# Antibody Fv mutations against a Bacteroidota DUF1801 protein

The starting design was an antibody Fv that sat along a helix of its target, a DUF1801 domain-containing protein from Bacteroidota, and reached across to a nearby loop. All structures and binding effects here were predicted by computation, and none was measured.

Target: MNEALTGFYFQKTEPQQSCLLALRDIILNCHNSIEETLNYGMPLFTYKGKRLCYLWVDKKTQWPYILIVDGDKISHHALQTGNRARMKILPVDPNTDIQIEIIEEIMELAVSYKK

Starting design: VH: DVQLQESGPSLVKPSQTLSLTCSVTGDDFDSEIWSWIRKFPGNRLEYMGYVSVSGRARYNPSLKSRISITRDTSKNQYYLDLNSVTTEDTATYYCANYDLEYWGQGTLVTVSA VL: DIVLTQSPATLSVTPGNSVSLSCRASQSISDDLHWYQQKSHESPRLLIKAASDRMSGIPSRFSGSGSGTDFTLSINSVETEDFGMYFCQQNYESPFTFGGGTKLEIK

Structure prediction before any mutation:
Amino acid sequence: MNEALTGFYFQKTEPQQSCLLALRDIILNCHNSIEETLNYGMPLFTYKGKRLCYLWVDKKTQWPYILIVDGDKISHHALQTGNRARMKILPVDPNTDIQIEIIEEIMELAVSYKK
Amino acid sequence: DVQLQESGPSLVKPSQTLSLTCSVTGDDFDSEIWSWIRKFPGNRLEYMGYVSVSGRARYNPSLKSRISITRDTSKNQYYLDLNSVTTEDTATYYCANYDLEYWGQGTLVTVSA
Amino acid sequence: DIVLTQSPATLSVTPGNSVSLSCRASQSISDDLHWYQQKSHESPRLLIKAASDRMSGIPSRFSGSGSGTDFTLSINSVETEDFGMYFCQQNYESPFTFGGGTKLEIK
């Protein structure tokens, strides 16, 4: 983890910090070719150079969320569109146990559409 | 283009394990999610499960712990094992990608004593 | 499990006429409903993805509509090669499920 990413994660307060770090680990473990960088001040995860998702925090709810770049290609009950044309979000309640299987399902789908 | 081919026995005795192989050509095997589907007599289709890009498999709960789906990325093959079969497992078995856009030709497996 | 109910079970039609096939989901599945054709001794063929997105190579006489719980596959001016089974399928929530099918047959 480089200095910029360390700055992003460790400037967050609990429970956001632990939740974001756990989400990071889950995303990176979905495939060995997933890489992380900082883009527009957000952690960006790529698969073979192509953008998969970002991590961010919703300003109103204060919940972490995963922003799925190819949301329009993915069918899953846990994804929310909101006002976005292509991207979808997976909100994550930082005060409850993370639903790892749901995140794994969605990230594995995201990878499969990056051919 | 993507091509899928099922292979394995056409006859299996009750209580044995049904084992099938799907061979895939024409695509990036390790970046795709691969599925098994079966069609019973009477035209009922059942989605059995898949093996994902991580190598994890996910299964239809109706098959409980009898099913295993695995892959070998070095051979561009993935596999179905169905344990403790009964005559109710008689069906045509298909391999397919996750979106069910590309299908194998199907293989009829009969479970009979 | 999400139940997909297809109706009618059998639909008899004279070539040249138009038909509509229904698929109803037991709960909202957004637009995550897909339509397949299966002819005798063939594998299923994906016709329509995501309720309305016709696949490449599928004739324009096929169209899909609906969202939520009620979905329709329409075939304008049925041709003789269209006879066979039609299935709907959802991938909104595991386990993924198929409808029971509609048999399209010559009248």

Numbering is sequential along each chain. Antibody residues are marked HC (heavy chain) or LC (light chain), and unmarked residues belong to the target.

CDR-H2 faced the helix's acidic stretch of Glu101, Glu104, Glu105 and Glu108. HC Ile33 and CDR-H3 covered Leu109, Ser112 and Tyr113 further along, while acidic CDR-H1 residues paired with Lys48 and Lys115. The light chain held the loop at Ser75 and His77.

Candidate 1. HC Arg56Asn replaced a CDR-H2 arginine that formed salt bridges with Glu104 and Glu108, and LC Glu93Arg replaced a CDR-L3 residue lying against His77. This variant was predicted to be a much weaker binder than the starting design. It could not be placed reliably on the target. Losing a positive charge beside the acidic helix may have contributed, but the two mutations were not separated.

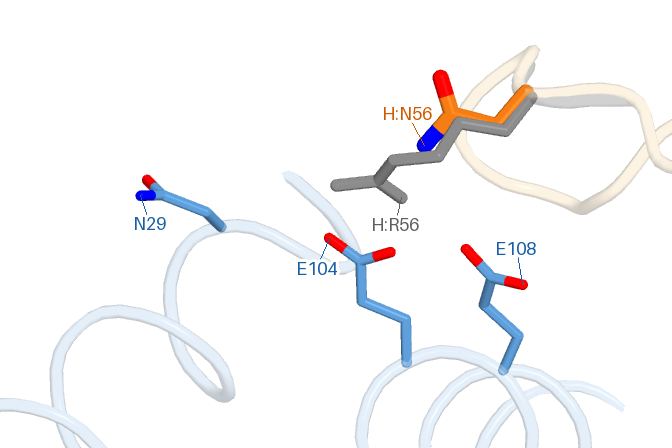
HC Arg56Asn overlaid on the earlier pose near Glu104 and Glu108, with the old side chain gray, the new one orange and target residues blue. Only one of the repeated predictions is pictured each time, with dashes for its possible hydrogen bonds; the text counts only contacts that most of the models share.

Candidate 2. HC Ser54Asn changed a CDR-H2 serine that touched Glu108 and hydrogen-bonded to it. The variant performed far worse than the starting design in the prediction, and its position on the target was uncertain. Asparagine may have disturbed the serine's bond without offering a useful contact in return.

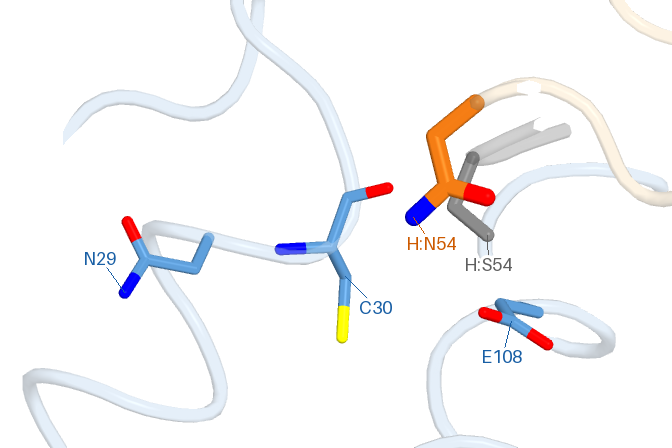
HC Ser54Asn overlaid on the earlier pose, with Asn29, Cys30 and Glu108.

Candidate 3. HC Glu32Gln neutralized a CDR-H1 partner of Lys115, while HC Ser52Ala removed a CDR-H2 hydroxyl bonded to Glu108. The model suggested that the pair left affinity far lower than before. No dependable pose emerged. Alanine cannot make the serine's hydrogen bond, which is one possible cause, though neither mutation was tested alone.

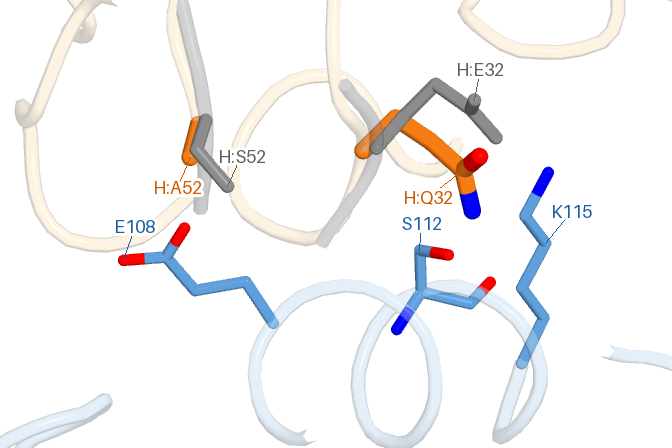
HC Glu32Gln and HC Ser52Ala overlaid on the earlier pose, with Glu108, Ser112 and Lys115.

Candidate 4. HC Asp28Gln removed the CDR-H1 charge that paired with Lys48. The variant showed sharply reduced predicted binding and had no well-defined pose. The starting design may have depended on that salt bridge, or on the loop shape that aspartate supported.

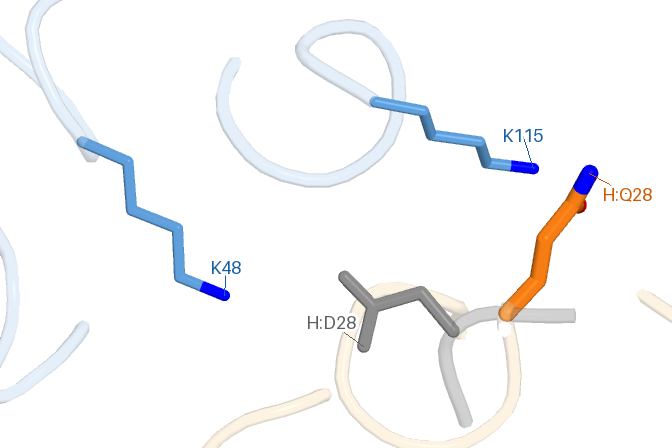
HC Asp28Gln overlaid on the earlier pose, with Lys48 and Lys115.

Candidate 5. HC Arg58Phe replaced the CDR-H2 arginine that reached all four glutamates of the acidic stretch. Introduced into the starting design, it produced a large loss in computed binding. The model could not settle on a placement, probably because a neutral aromatic ring is a poor partner for clustered carboxylates.

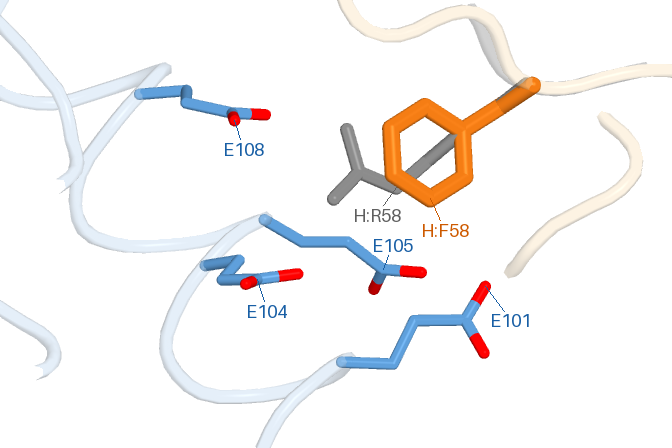
HC Arg58Phe overlaid on the earlier pose, with Glu101, Glu104, Glu105 and Glu108.

Candidate 6. HC Val53Leu lengthened a CDR-H2 side chain nestled against Glu108, Val111 and Ser112. Predicted binding trailed far behind that of the starting design, and the pose was unreliable. Since both residues are hydrophobic, the likely problem was shape, with leucine reaching too far for this spot on the helix.

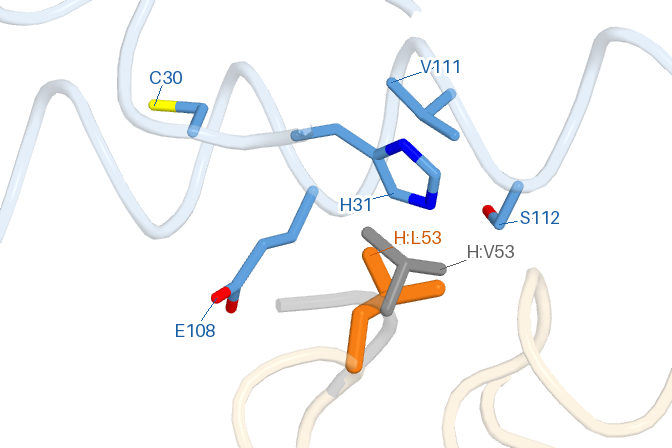
HC Val53Leu with His31, Glu108, Val111 and Ser112.

Candidate 7. HC Asp30Pro altered a CDR-H1 residue that only grazed His31 and Lys48. This variant was expected to be a much weaker binder than the starting design and could not be positioned with confidence. So little direct contact did not explain the loss, although proline may have distorted the loop backbone.

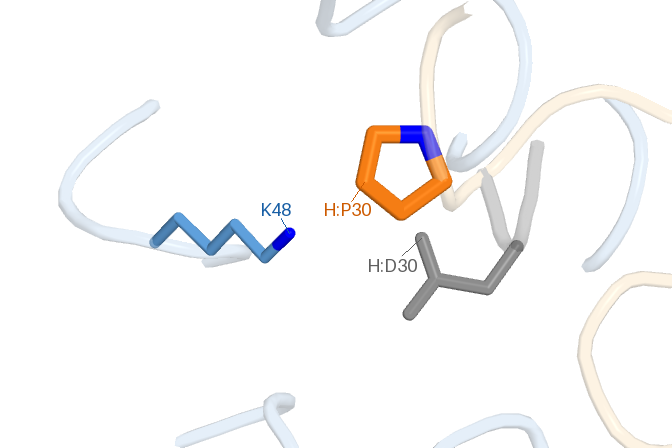
HC Asp30Pro overlaid on the earlier pose, with Lys48.

Candidate 8. HC Glu32Lys reversed the charge that paired with Lys115, and LC Glu93Tyr put an aromatic ring at the position touching His77. The variant performed better than the starting design in the model and became the best design so far. HC Lys32 just brushed Ser112, LC Tyr93 kept the His77 contact, and LC Tyr92 gained one with His76. Salt bridges from HC Asp27 to Lys115 and from HC Arg58 to Glu101 also disappeared. Better packing on the histidine loop or less negative charge near an acidic surface could explain the gain, but neither mutation could be credited alone.

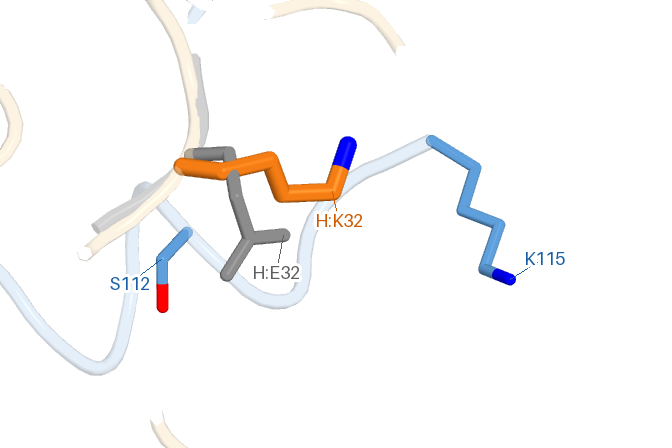
HC Glu32Lys with Ser112 and Lys115.

Candidate 9. HC Arg56Leu put a hydrophobic residue in place of the arginine paired with Glu104 and Glu108. The model suggested lower affinity than for the best design so far. Leucine made only glancing contact with Glu108, and HC Ser54 stopped packing against that residue. Together with candidate 1, this pointed to a need for a long, positive side chain here.

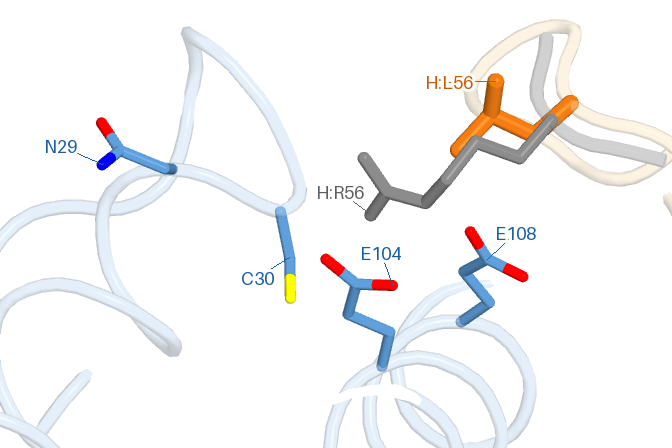
HC Arg56Leu with Glu104 and Glu108.

Candidate 10. HC Asp30Glu added one methylene to a residue that had no steady hold on the target. The variant showed greatly reduced predicted binding compared with the best design so far. No trustworthy pose was found, and the contacts offered no explanation.

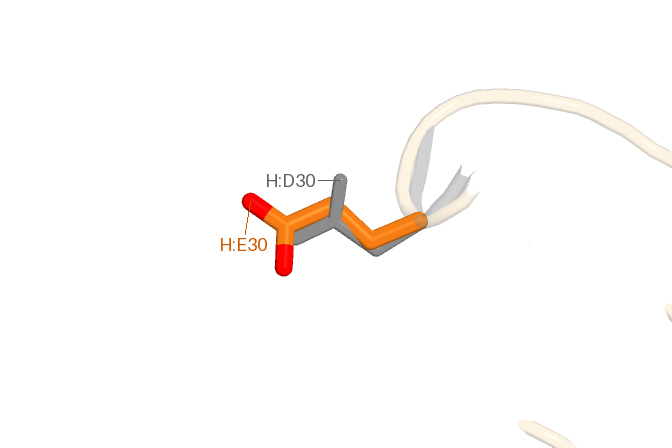
HC Asp30Glu overlaid on the earlier pose, with no target residue close enough to draw.

Candidate 11. LC Asp32Gly removed a CDR-L1 side chain that touched Ser75 and hydrogen-bonded to it. Introduced into the best design so far, it produced a gain in predicted binding and was carried forward. Glycine scarcely reached Ser75. HC Ser54 also lost its packing on Glu108, and HC Arg58 its salt bridge with Glu104. These losses did not account for the gain, but removing a carboxylate may have lowered the cost of shedding water at the interface.

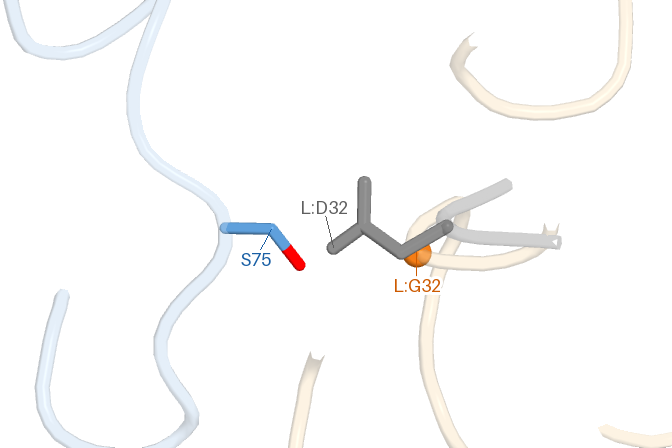
LC Asp32Gly with Ser75.

Candidate 12. LC Tyr92Pro replaced a CDR-L3 ring that lay against His76 and His77, at a position whose backbone bonded to that of His77. Computed binding trailed that of the best design so far. The backbone bond survived and HC Arg58 regained Glu104, but packing on both histidines was gone. The ring itself therefore seemed to matter.

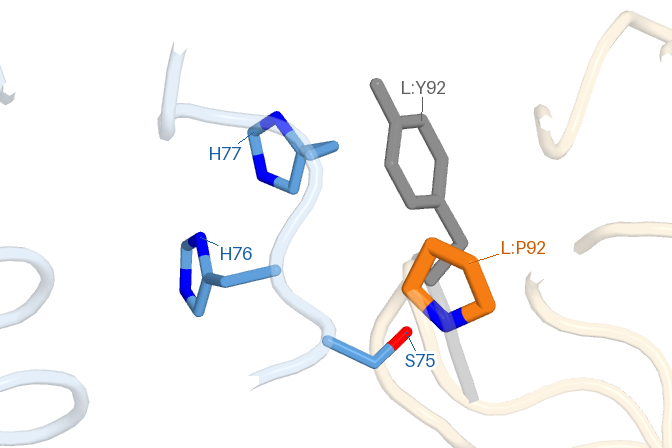
LC Tyr92Pro with Ser75, His76 and His77.

Candidate 13. HC Ser54His replaced the serine bonded to Glu108, and HC Tyr98Gln replaced a CDR-H3 ring resting on Leu109. This variant was predicted to be a weaker binder than the best design so far. HC His54 packed against His31, while HC Gln98 only skimmed Ser112 and Tyr113. HC Lys32 gained hydrogen bonds to the backbone of Ser112 and Lys114, and HC Ile33 reached Glu108, but HC Val53 lost its packing on the helix. The lost hydrophobic contacts probably outweighed the gains, though each mutation's share was unknown.

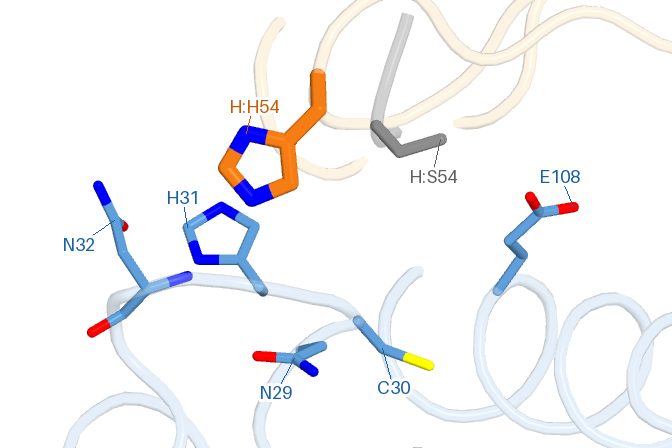
HC Ser54His with Cys30, His31 and Glu108.

Candidate 14. HC Asp30Glu was tried again, now alongside LC Gly32, at a position that still lacked steady target contact. The variant performed on par with the best design so far in the prediction and was not kept. Glutamate found no lasting partner either. The contrast with candidate 10 suggested that the earlier loss depended on the surrounding design or on uncertainty in the prediction.

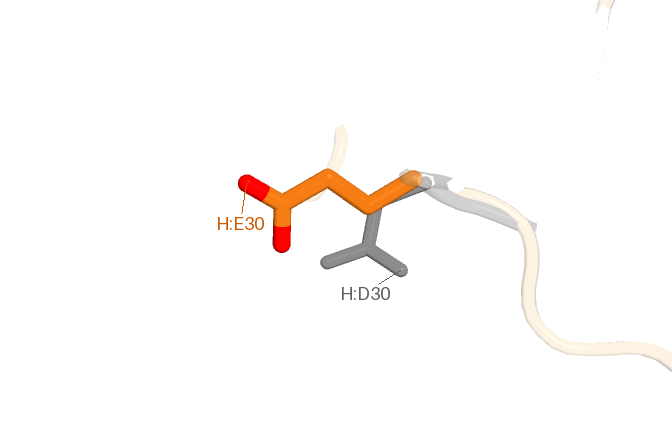
HC Asp30Glu, with no target residue close enough to draw.

Candidate 15. HC Ser52Lys replaced a serine bonded to Glu108, and HC Val53His replaced the valine fitted against Glu108, Val111 and Ser112. The model suggested that the pair left affinity far below that of the best design so far, with no reliable pose. Two larger side chains probably crowded the helix despite lysine's complementary charge, although their effects were not isolated.

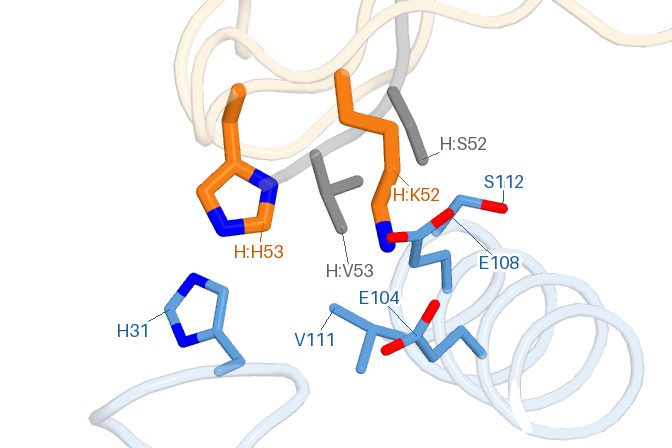
HC Ser52Lys and HC Val53His overlaid on the earlier pose, with Glu104, Glu108, Val111 and Ser112.

Candidate 16. HC Ser54Trp exchanged the serine bonded to Glu108 for a large aromatic residue. The variant showed improved predicted binding and became the best design so far. Tryptophan packed against Cys30, His31, Ile34, Tyr47, Glu108 and Val111, and formed a hydrogen bond with Tyr47. Its indole apparently covered a largely hydrophobic patch beside the helix that the smaller, more polar asparagine and histidine could not fill.

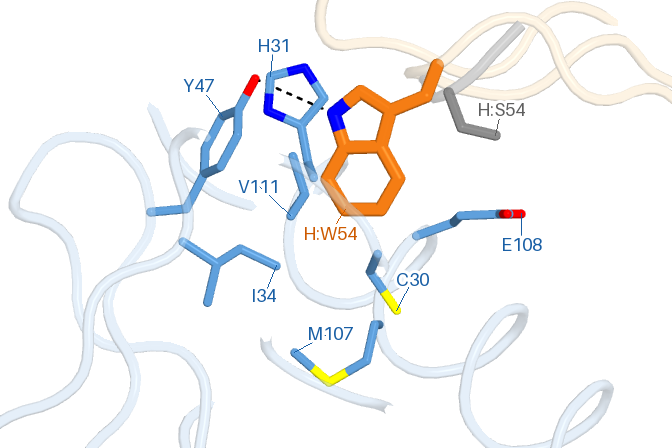
HC Ser54Trp with Cys30, His31, Ile34, Tyr47, Glu108 and Val111.

Candidate 17. HC Asp99Met replaced a CDR-H3 residue that touched and hydrogen-bonded to Tyr113. LC Asn91Phe replaced a CDR-L3 residue bonded to Ser75 through both side-chain and backbone interactions. Introduced into the best design so far, the pair produced a large loss in predicted binding. Each new side chain made only faint contact with the former partner. Hydrophobic groups probably served these two target hydroxyls poorly, but the loss could not be divided between the mutations.

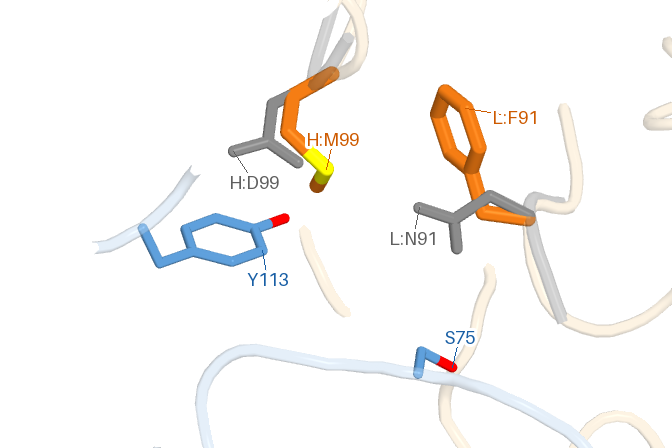
HC Asp99Met and LC Asn91Phe with Ser75 and Tyr113.

The best design overall was candidate 16, carrying HC Glu32Lys, HC Ser54Trp, LC Asp32Gly and LC Glu93Tyr. Its interface was modelled with confidence, and its predicted binding far surpassed that of the starting design.

Final design: VH: DVQLQESGPSLVKPSQTLSLTCSVTGDDFDSKIWSWIRKFPGNRLEYMGYVSVWGRARYNPSLKSRISITRDTSKNQYYLDLNSVTTEDTATYYCANYDLEYWGQGTLVTVSA VL: DIVLTQSPATLSVTPGNSVSLSCRASQSISDGLHWYQQKSHESPRLLIKAASDRMSGIPSRFSGSGSGTDFTLSINSVETEDFGMYFCQQNYYSPFTFGGGTKLEIK

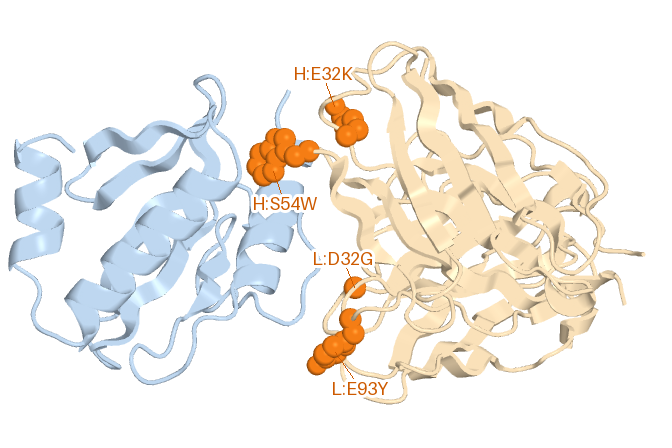
The final complex, with the target pale blue, the binder pale orange and the side chains that differ from the start as orange spheres.

The predictions favored a binder that met the acidic helix with arginines at HC 56 and 58, which finally paired with Glu104 and Glu108 respectively. Between them and the rest of the helix, the preferred residues were a small hydrogen-bonding serine at HC 52, a compact valine at HC 53, and a tryptophan at HC 54 reaching the patch around Ile34 and Tyr47. HC Ile33 and HC Tyr98 covered Leu109, and aromatic rings at LC 92 and 93 lay against the histidine loop. Polar partners for Tyr113 and Ser75 appeared useful at HC 99 and LC 91, though these were only tested together.

The predictions argued against uncharged replacements for the two arginines, extra bulk at HC 52 and 53, and proline at HC 30 or LC 92. Losing HC Asp28 was also unfavorable in the starting design, although its salt bridge was not among the final contacts. Other acidic residues were dispensable, as the favored design did without those at HC 32, LC 32 and LC 93.